# Minibinder mutations against an Actinomycetota nicotinamidase

The target is nicotinamidase from Actinomycetota.

Target sequence: MAQALLIIDFQNDFTAGGALAVPEGDEIAGPVSRLSHHFDFIAATRDWHPPDHASFDTQGGPWPVHCVQGTHGADFHPAMKDVEVDAVVDVGKGRDDEGYSGFEKSDLAQILHDNGVDEVYVCGLATDYCVRASAIDACREGFDVIVVEDAVRAVEVTPGDSERAFADMREAGVQIATSEEVLAGAGAT

Starting binder sequence: HRLTPKERAYAERFLAVYEAALRYFQRKLAASGGDDEQSDRYRENIRWKREDVRAARELLAEN

Modelled complex:
Amino acid sequence: MAQALLIIDFQNDFTAGGALAVPEGDEIAGPVSRLSHHFDFIAATRDWHPPDHASFDTQGGPWPVHCVQGTHGADFHPAMKDVEVDAVVDVGKGRDDEGYSGFEKSDLAQILHDNGVDEVYVCGLATDYCVRASAIDACREGFDVIVVEDAVRAVEVTPGDSERAFADMREAGVQIATSEEVLAGAGAT
Amino acid sequence: HRLTPKERAYAERFLAVYEAALRYFQRKLAASGGDDEQSDRYRENIRWKREDVRAARELLAEN
Repeated sequence: MAQALLIIDFQNDFTAGGALAVPEGDEIAGPVSRLSHHFDFIAATRDWHPPDHASFDTQGGPWPVHCVQGTHGADFHPAMKDVEVDAVVDVGKGRDDEGYSGFEKSDLAQILHDNGVDEVYVCGLATDYCVRASAIDACREGFDVIVVEDAVRAVEVTPGDSERAFADMREAGVQIATSEEVLAGAGAT
Repeated sequence: HRLTPKERAYAERFLAVYEAALRYFQRKLAASGGDDEQSDRYRENIRWKREDVRAARELLAEN
């Protein structure tokens, strides 16, 4: 039985100064770094969009241009340089590929299965977007899933958005733990 | 609860994004086959965006 850390979209466009900055998104750096030292297998997802992605407002979609392939905005946050990532999974690569979930039209499930992973610990950005979607998909793929609540941050437009996202995840079978609980071995064993 | 000007601007910006996102996902679902995994993802996103729109509208109307 093997455990993996799955780091969702910890990228420059989703943190301070980025095109779609998540409030306090840089603050997951500490917990992510500490978690990364305790997992033998680490996967990281990236939004990795072509410049004409259908979701962009320049193309009639809802979002500002963000995470464009090969740009600084699409690069991992600087804190990731000290993380020994074993697999990078780029999502939303085609014009019409949404990429809200790390599992959508990607090899992520196969990569995790090929590495004997049964249990997935999820961190990253944003709680109420890609984290929620990916954690729920991981449950549907048959993994035991733990979201590390101090290693995620929400867009939190409306008070309660984060709490609702956690409720959605719990309803799907996702477990919630703090990084302290995970590192102490108390949570999901 | 009374919003600061910054908090109000943030909510107004994202309400517009949420309304656009809801329309976007509705279009994508309508164009899909309706019975596959991707269509289920679109339905789930529509459900989430409807709640996001409702919550943001309520917040702004009360302030």

Every structure and outcome here reflects a computed view of the interface, not a laboratory measurement.

## 1. F25Y/E51Q

The starting binder is the first baseline. Its F25 rests against target Y100, and its E51 forms a salt bridge with target R164. The F25Y/E51Q variant is predicted to lose much of its affinity.

No reliable pose emerges. An added hydroxyl may fit poorly beside target Y100, or neutralizing the glutamate may be costly, but the two effects cannot be separated.

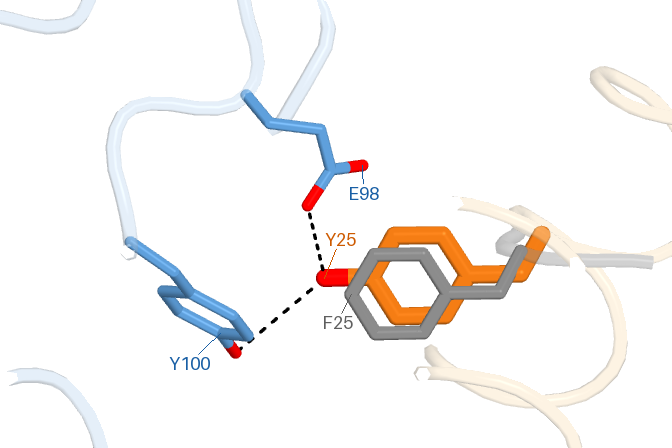
F25Y beside target E98 and Y100, with the old side chain in gray, the new one in orange and target residues in blue. Only one of the repeated predictions is pictured each time, with dashes for its possible hydrogen bonds; a bond that most other predictions lack is treated as absent in the text.

## 2. W48Y/A55I

Binder W48 lies across target R132, A133 and I136 and hydrogen-bonds to D168, while binder A55 touches target T158. The sequence containing W48Y/A55I is predicted to bind far more loosely.

Its placement is too uncertain to assign contacts. Tyrosine may cover the target helix less well than tryptophan, or the branched isoleucine may crowd the target loop.

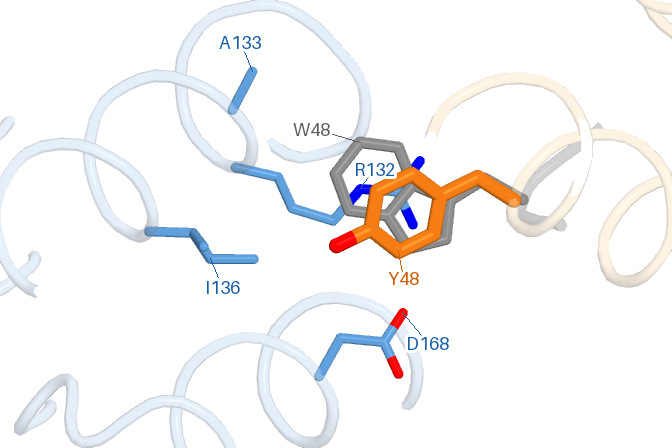
W48Y with target R132, A133, I136 and D168.

## 3. E44P/K49I

Binder E44 pairs with target R140, and binder K49 leans on target Y129. Following E44P/K49I, the modelled complex shows severely impaired binding.

The binder has no dependable position on the target. Proline is a plausible cause, since it removes a backbone hydrogen bond within the binder's second helix, although it is not tested alone.

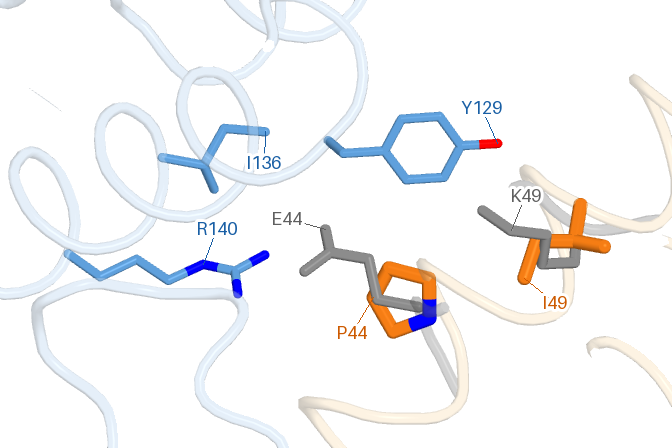
E44P/K49I with target Y129, I136 and R140.

## 4. W48D/K49M

This design replaces binder W48, which contacts target R132, A133, I136 and D168, and binder K49, which contacts target Y129. The predicted binding verdict for W48D/K49M is steady, and the baseline stays.

Binder D48 forms a salt bridge with target R132, while M49 finds no lasting partner. Packing of binder F25 against target Y100 and binder E51 against target R164 also disappears. The new charge pair may offset the loss of the large ring.

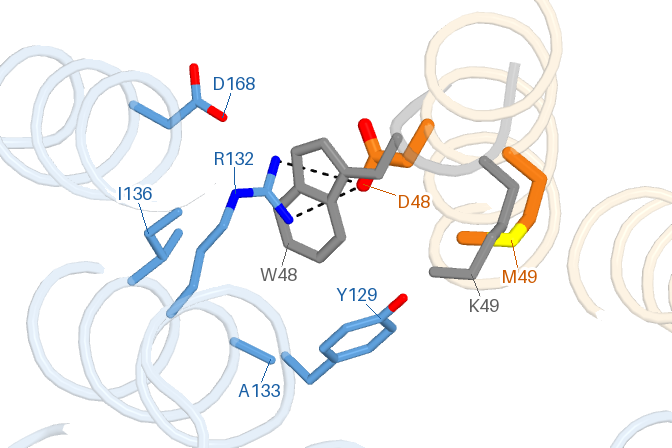
W48D/K49M with target Y129, R132, A133, I136 and D168.

## 5. F25Y/E51K

Binder F25, next to target Y100, again gains a hydroxyl, and binder E51, the partner of target R164, reverses its charge. The F25Y/E51K variant is expected to suffer a large drop in affinity.

The new contacts cannot be read with confidence. Lysine could repel target R164, but designs 1 and 5 both combine F25Y with loss of the acid, so either change may be responsible.

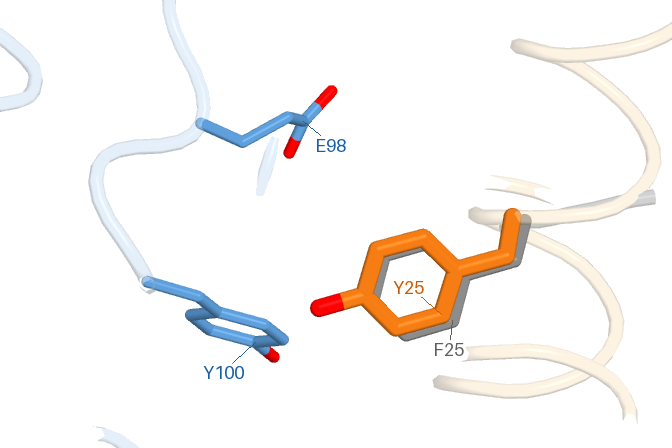
F25Y superimposed on the baseline pose, with target E98 and Y100.

## 6. R41I/Y42F

Binder R41 lies against target E104 and forms a salt bridge with D137. Binder Y42 touches target E98 and hydrogen-bonds to it. The sequence containing R41I/Y42F is computed to bind much more loosely.

No trustworthy arrangement results. Both mutations remove polar groups facing target carboxylates, which probably leaves an acidic surface poorly matched by nonpolar side chains.

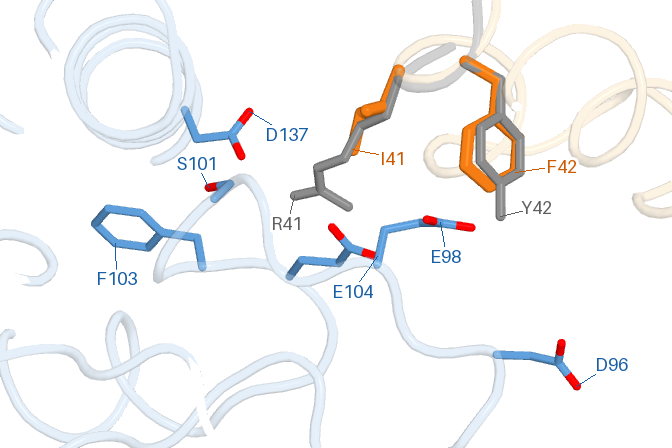
R41I/Y42F superimposed on the baseline pose, with target D96, E98, S101, F103, E104 and D137.

## 7. K28R/Q38Y

Binder K28 forms salt bridges with target D96 and E98, and binder Q38 hydrogen-bonds to target E104. Following K28R/Q38Y, predicted binding is sharply impaired.

The pose is uncertain, so contacts offer no explanation. Arginine keeps the charge but may have an unsuitable shape, or tyrosine may be too bulky beside target E104.

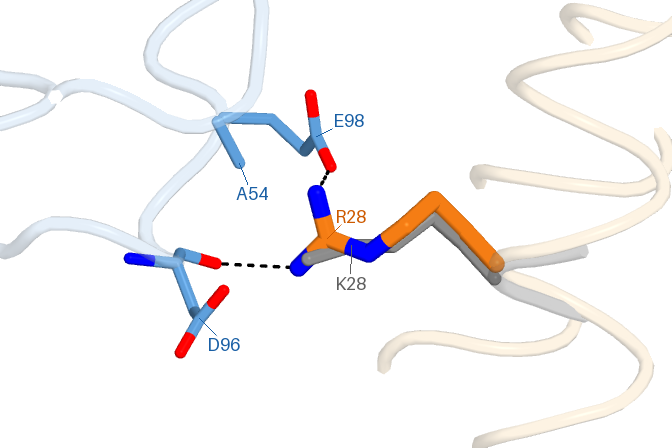
K28R with target A54, D96 and E98.

## 8. Y10P/F14M

Binder Y10 hydrogen-bonds to the backbone of target V155 and touches V157, while binder F14 covers both valines. For Y10P/F14M, the predicted verdict is worsened binding.

Binder P10 makes no stable contact, and M14 reaches target V157 but not V155. Contacts also shift elsewhere: binder A21 gains target W63, and binder L59 loses target P159. Reduced coverage of the valine loop is a likely cause, and proline may also disturb the first helix.

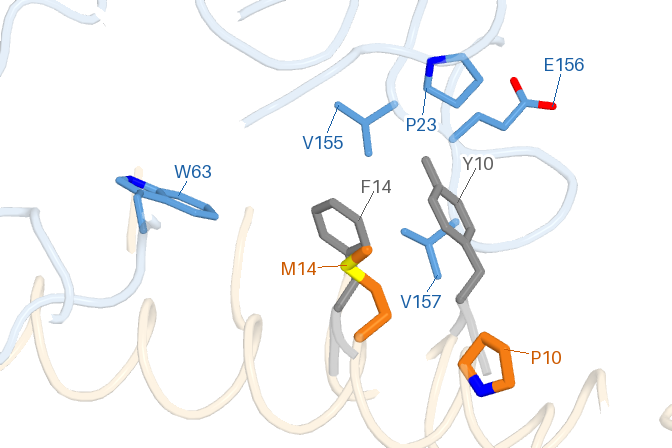
Y10P/F14M with target P23, W63, V155, E156 and V157.

## 9. Y10H/E44W

These mutations change binder Y10, which contacts target V155 and V157, and binder E44, which pairs with target R140. The Y10H/E44W variant is predicted to lose affinity.

Binder H10 has no consistent partner, and W44 settles against target R132 and D168. Binder W48 shifts from target A133 and I136 to R164 and A165, while binder F14 loses target V155. The added tryptophan may displace its neighbor just as the hold on the valine loop loosens.

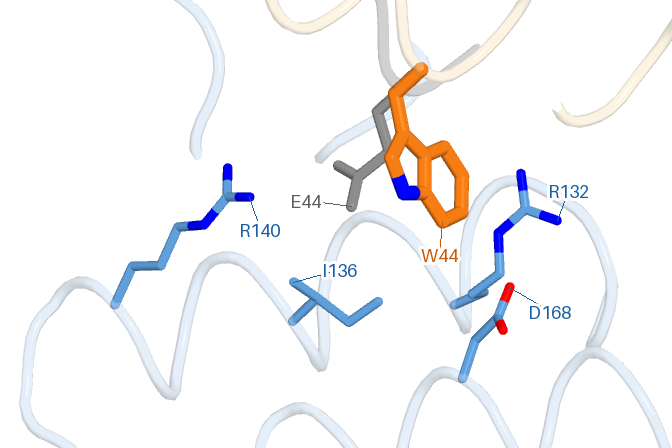
E44W with target R132, I136, R140 and D168.

## 10. Y18M/Y24H

Binder Y18 hydrogen-bonds to target Y129 and touches V157. Binder Y24 nestles among target A54, S55, P62 and E98, with a hydrogen bond to the last. The sequence containing Y18M/Y24H is predicted to bind far less tightly.

The complex has no well-defined pose. Histidine may be too short to fill the tyrosine's site and reach target E98, though methionine also gives up a ring and a hydroxyl.

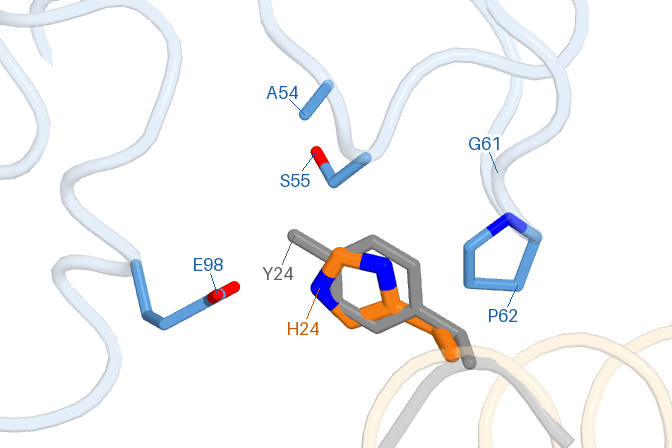
Y24H superimposed on the baseline pose, with target A54, S55, G61, P62 and E98.

## 11. F14Y/D40R

Binder F14 sits against target V155 and V157, whereas binder D40 has no regular target contact. Following F14Y/D40R, the modelled complex shows improved binding, and this design becomes the baseline.

Binder Y14 keeps both valines and also reaches target W63. Binder R40 forms a salt bridge with target D137 and lies against R140 despite their like charges. Fuller aromatic packing, a better charge match to target D137, or both could explain the gain.

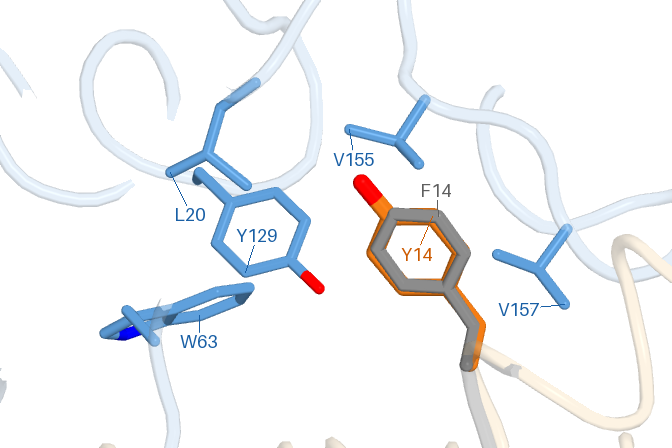
F14Y with target L20, W63, Y129, V155 and V157.

## 12. V17I/A55N

In the new baseline, binder V17 touches target W63 and binder A55 touches target T158. The computed verdict for V17I/A55N is improved binding, so both mutations join F14Y/D40R in the baseline.

Binder I17 and N55 keep the same partners, while binder K49 loses target Y129 and binder E51 loses target R164. These contacts do not explain the gain, although the slightly larger side chains may fit their sites more closely.

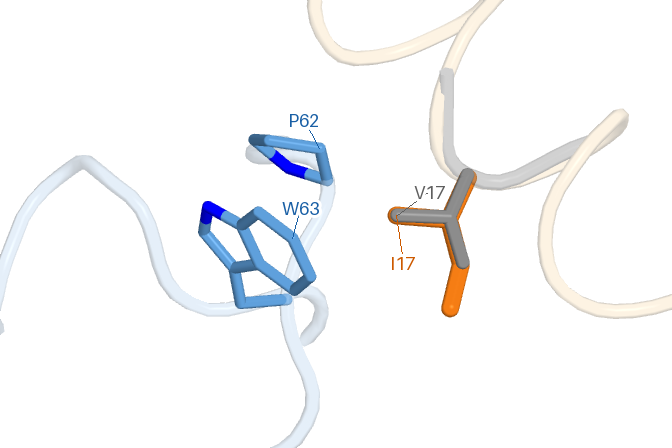
V17I with target P62 and W63.

## 13. Y18H/A56S

Binder Y18 hydrogen-bonds to target Y129 and rests on V157, while binder A56 only grazes target T158. The Y18H/A56S variant is expected to keep roughly the baseline's affinity and is not carried forward.

Binder H18 retains both of the tyrosine's interactions, and S56 just brushes target V157 and T158. The interface changes little, which fits the unchanged outcome.

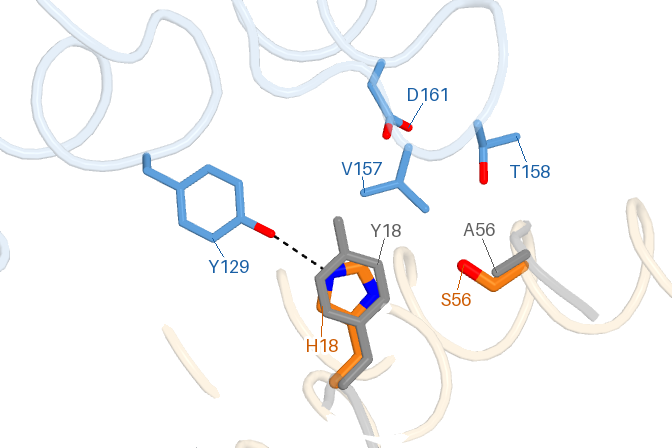
Y18H/A56S with target Y129, V157, T158 and D161.

## 14. Y14M/W48Y

In the current baseline, binder Y14 covers target V155 and V157, and binder W48 covers target R132, A133 and I136. The sequence containing Y14M/W48Y is predicted to bind more loosely.

Binder M14 keeps only target V157, and binder Y48 contacts target R132 and R164. Binder Y10 and Y18 lose their hydrogen bonds to the target. New polar contacts, including a salt bridge from binder R47 to target D168, apparently cannot make up for the losses on both helices.

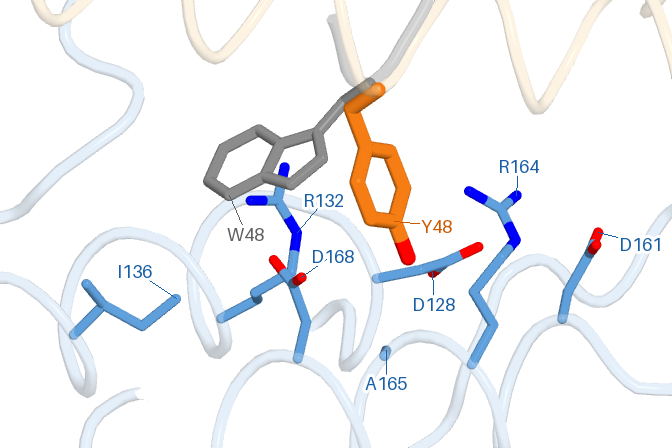
W48Y with target D128, R132, I136, D161, R164, A165 and D168.

## 15. Y10N/Y18L

Binder Y10 touches target P23 and V157 and hydrogen-bonds to the V155 backbone. Binder Y18 contacts target Y129 and V157. Following Y10N/Y18L, predicted binding is essentially unchanged, and the baseline stays.

Binder N10 has no persistent contact, L18 only skims its site, and binder K49 again meets target Y129. Both tyrosines therefore seem dispensable in this background. The losses in designs 8 to 10 may owe more to the accompanying mutations or the particular replacements.

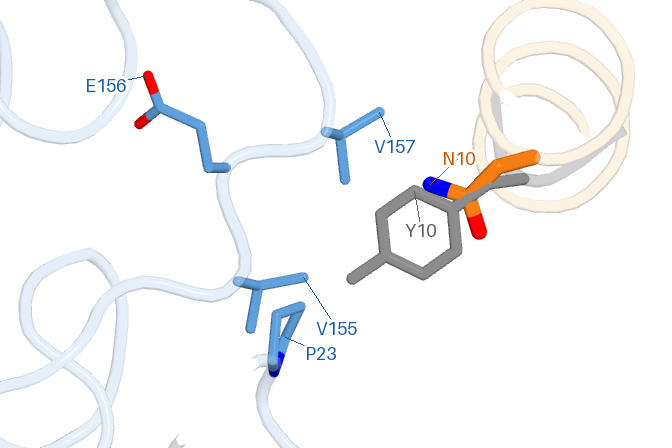
Y10N with target P23, V155, E156 and V157.

## 16. Y14Q/R40W

Binder Y14 lies on target V155 and V157, and binder R40 now simply sits near the like-charged target R140. For Y14Q/R40W, the predicted verdict is greatly worsened binding.

Binder Q14 touches only target V157, and binder W40 rests against target R140. Binder Y10 and Y18 again lose their hydrogen bonds. A flexible, polar glutamine probably suits the valines poorly, though removing the positive charge at binder position 40 may contribute.

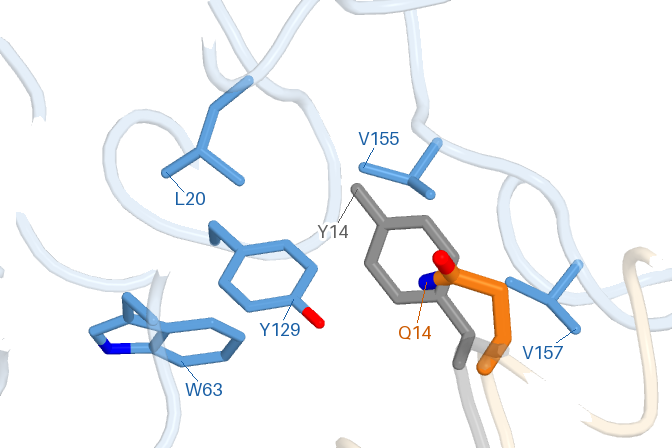
Y14Q with target L20, W63, Y129, V155 and V157.

## What the predictions favor

The best binder is design 12, which carries F14Y/V17I/D40R/A55N. Its interface is modelled with confidence, and it is predicted to bind far better than the starting binder.

Final sequence: HRLTPKERAYAERYLAIYEAALRYFQRKLAASGGDDEQSRRYRENIRWKREDVRNARELLAEN

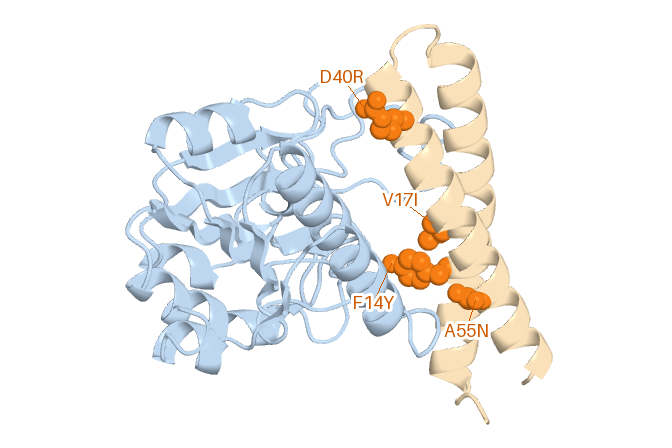
The final complex, with the target in pale blue, the binder in pale orange and the side chains of F14Y/V17I/D40R/A55N as orange spheres.

All mutations come in pairs, so preferences at single positions are inferences. On the binder's first helix, the predictions favor an aromatic ring at position 14, with tyrosine in the best design. Every weaker design with a readable pose loses the contact between this position and target V155. Binder I17, A20 and A21 supply a compact nonpolar face for target P62 and W63. Binder Y24, F25 and K28 are best retained around target D96, E98 and Y100, whereas binder positions 10 and 18 accept some smaller residues.

On the second helix, the predictions favor polar partners for the target's acids: binder R41 for target E104 and D137, and binder Y42 for target E98. Binder R40 and N55 each accompany a gain, although the R40 salt bridge is absent from the final model. Binder position 48 works as tryptophan against target R132, A133 and I136, and aspartate paired with target R132 is tolerated alongside K49M. The binder's E51 salt bridge is not needed in the final design.

The predictions argue against prolines in the binder's helices, methionine or glutamine at position 14, tyrosine at 25 or 48, and nonpolar replacements at 41 and 42 together, where the binder faces the target's acidic patch.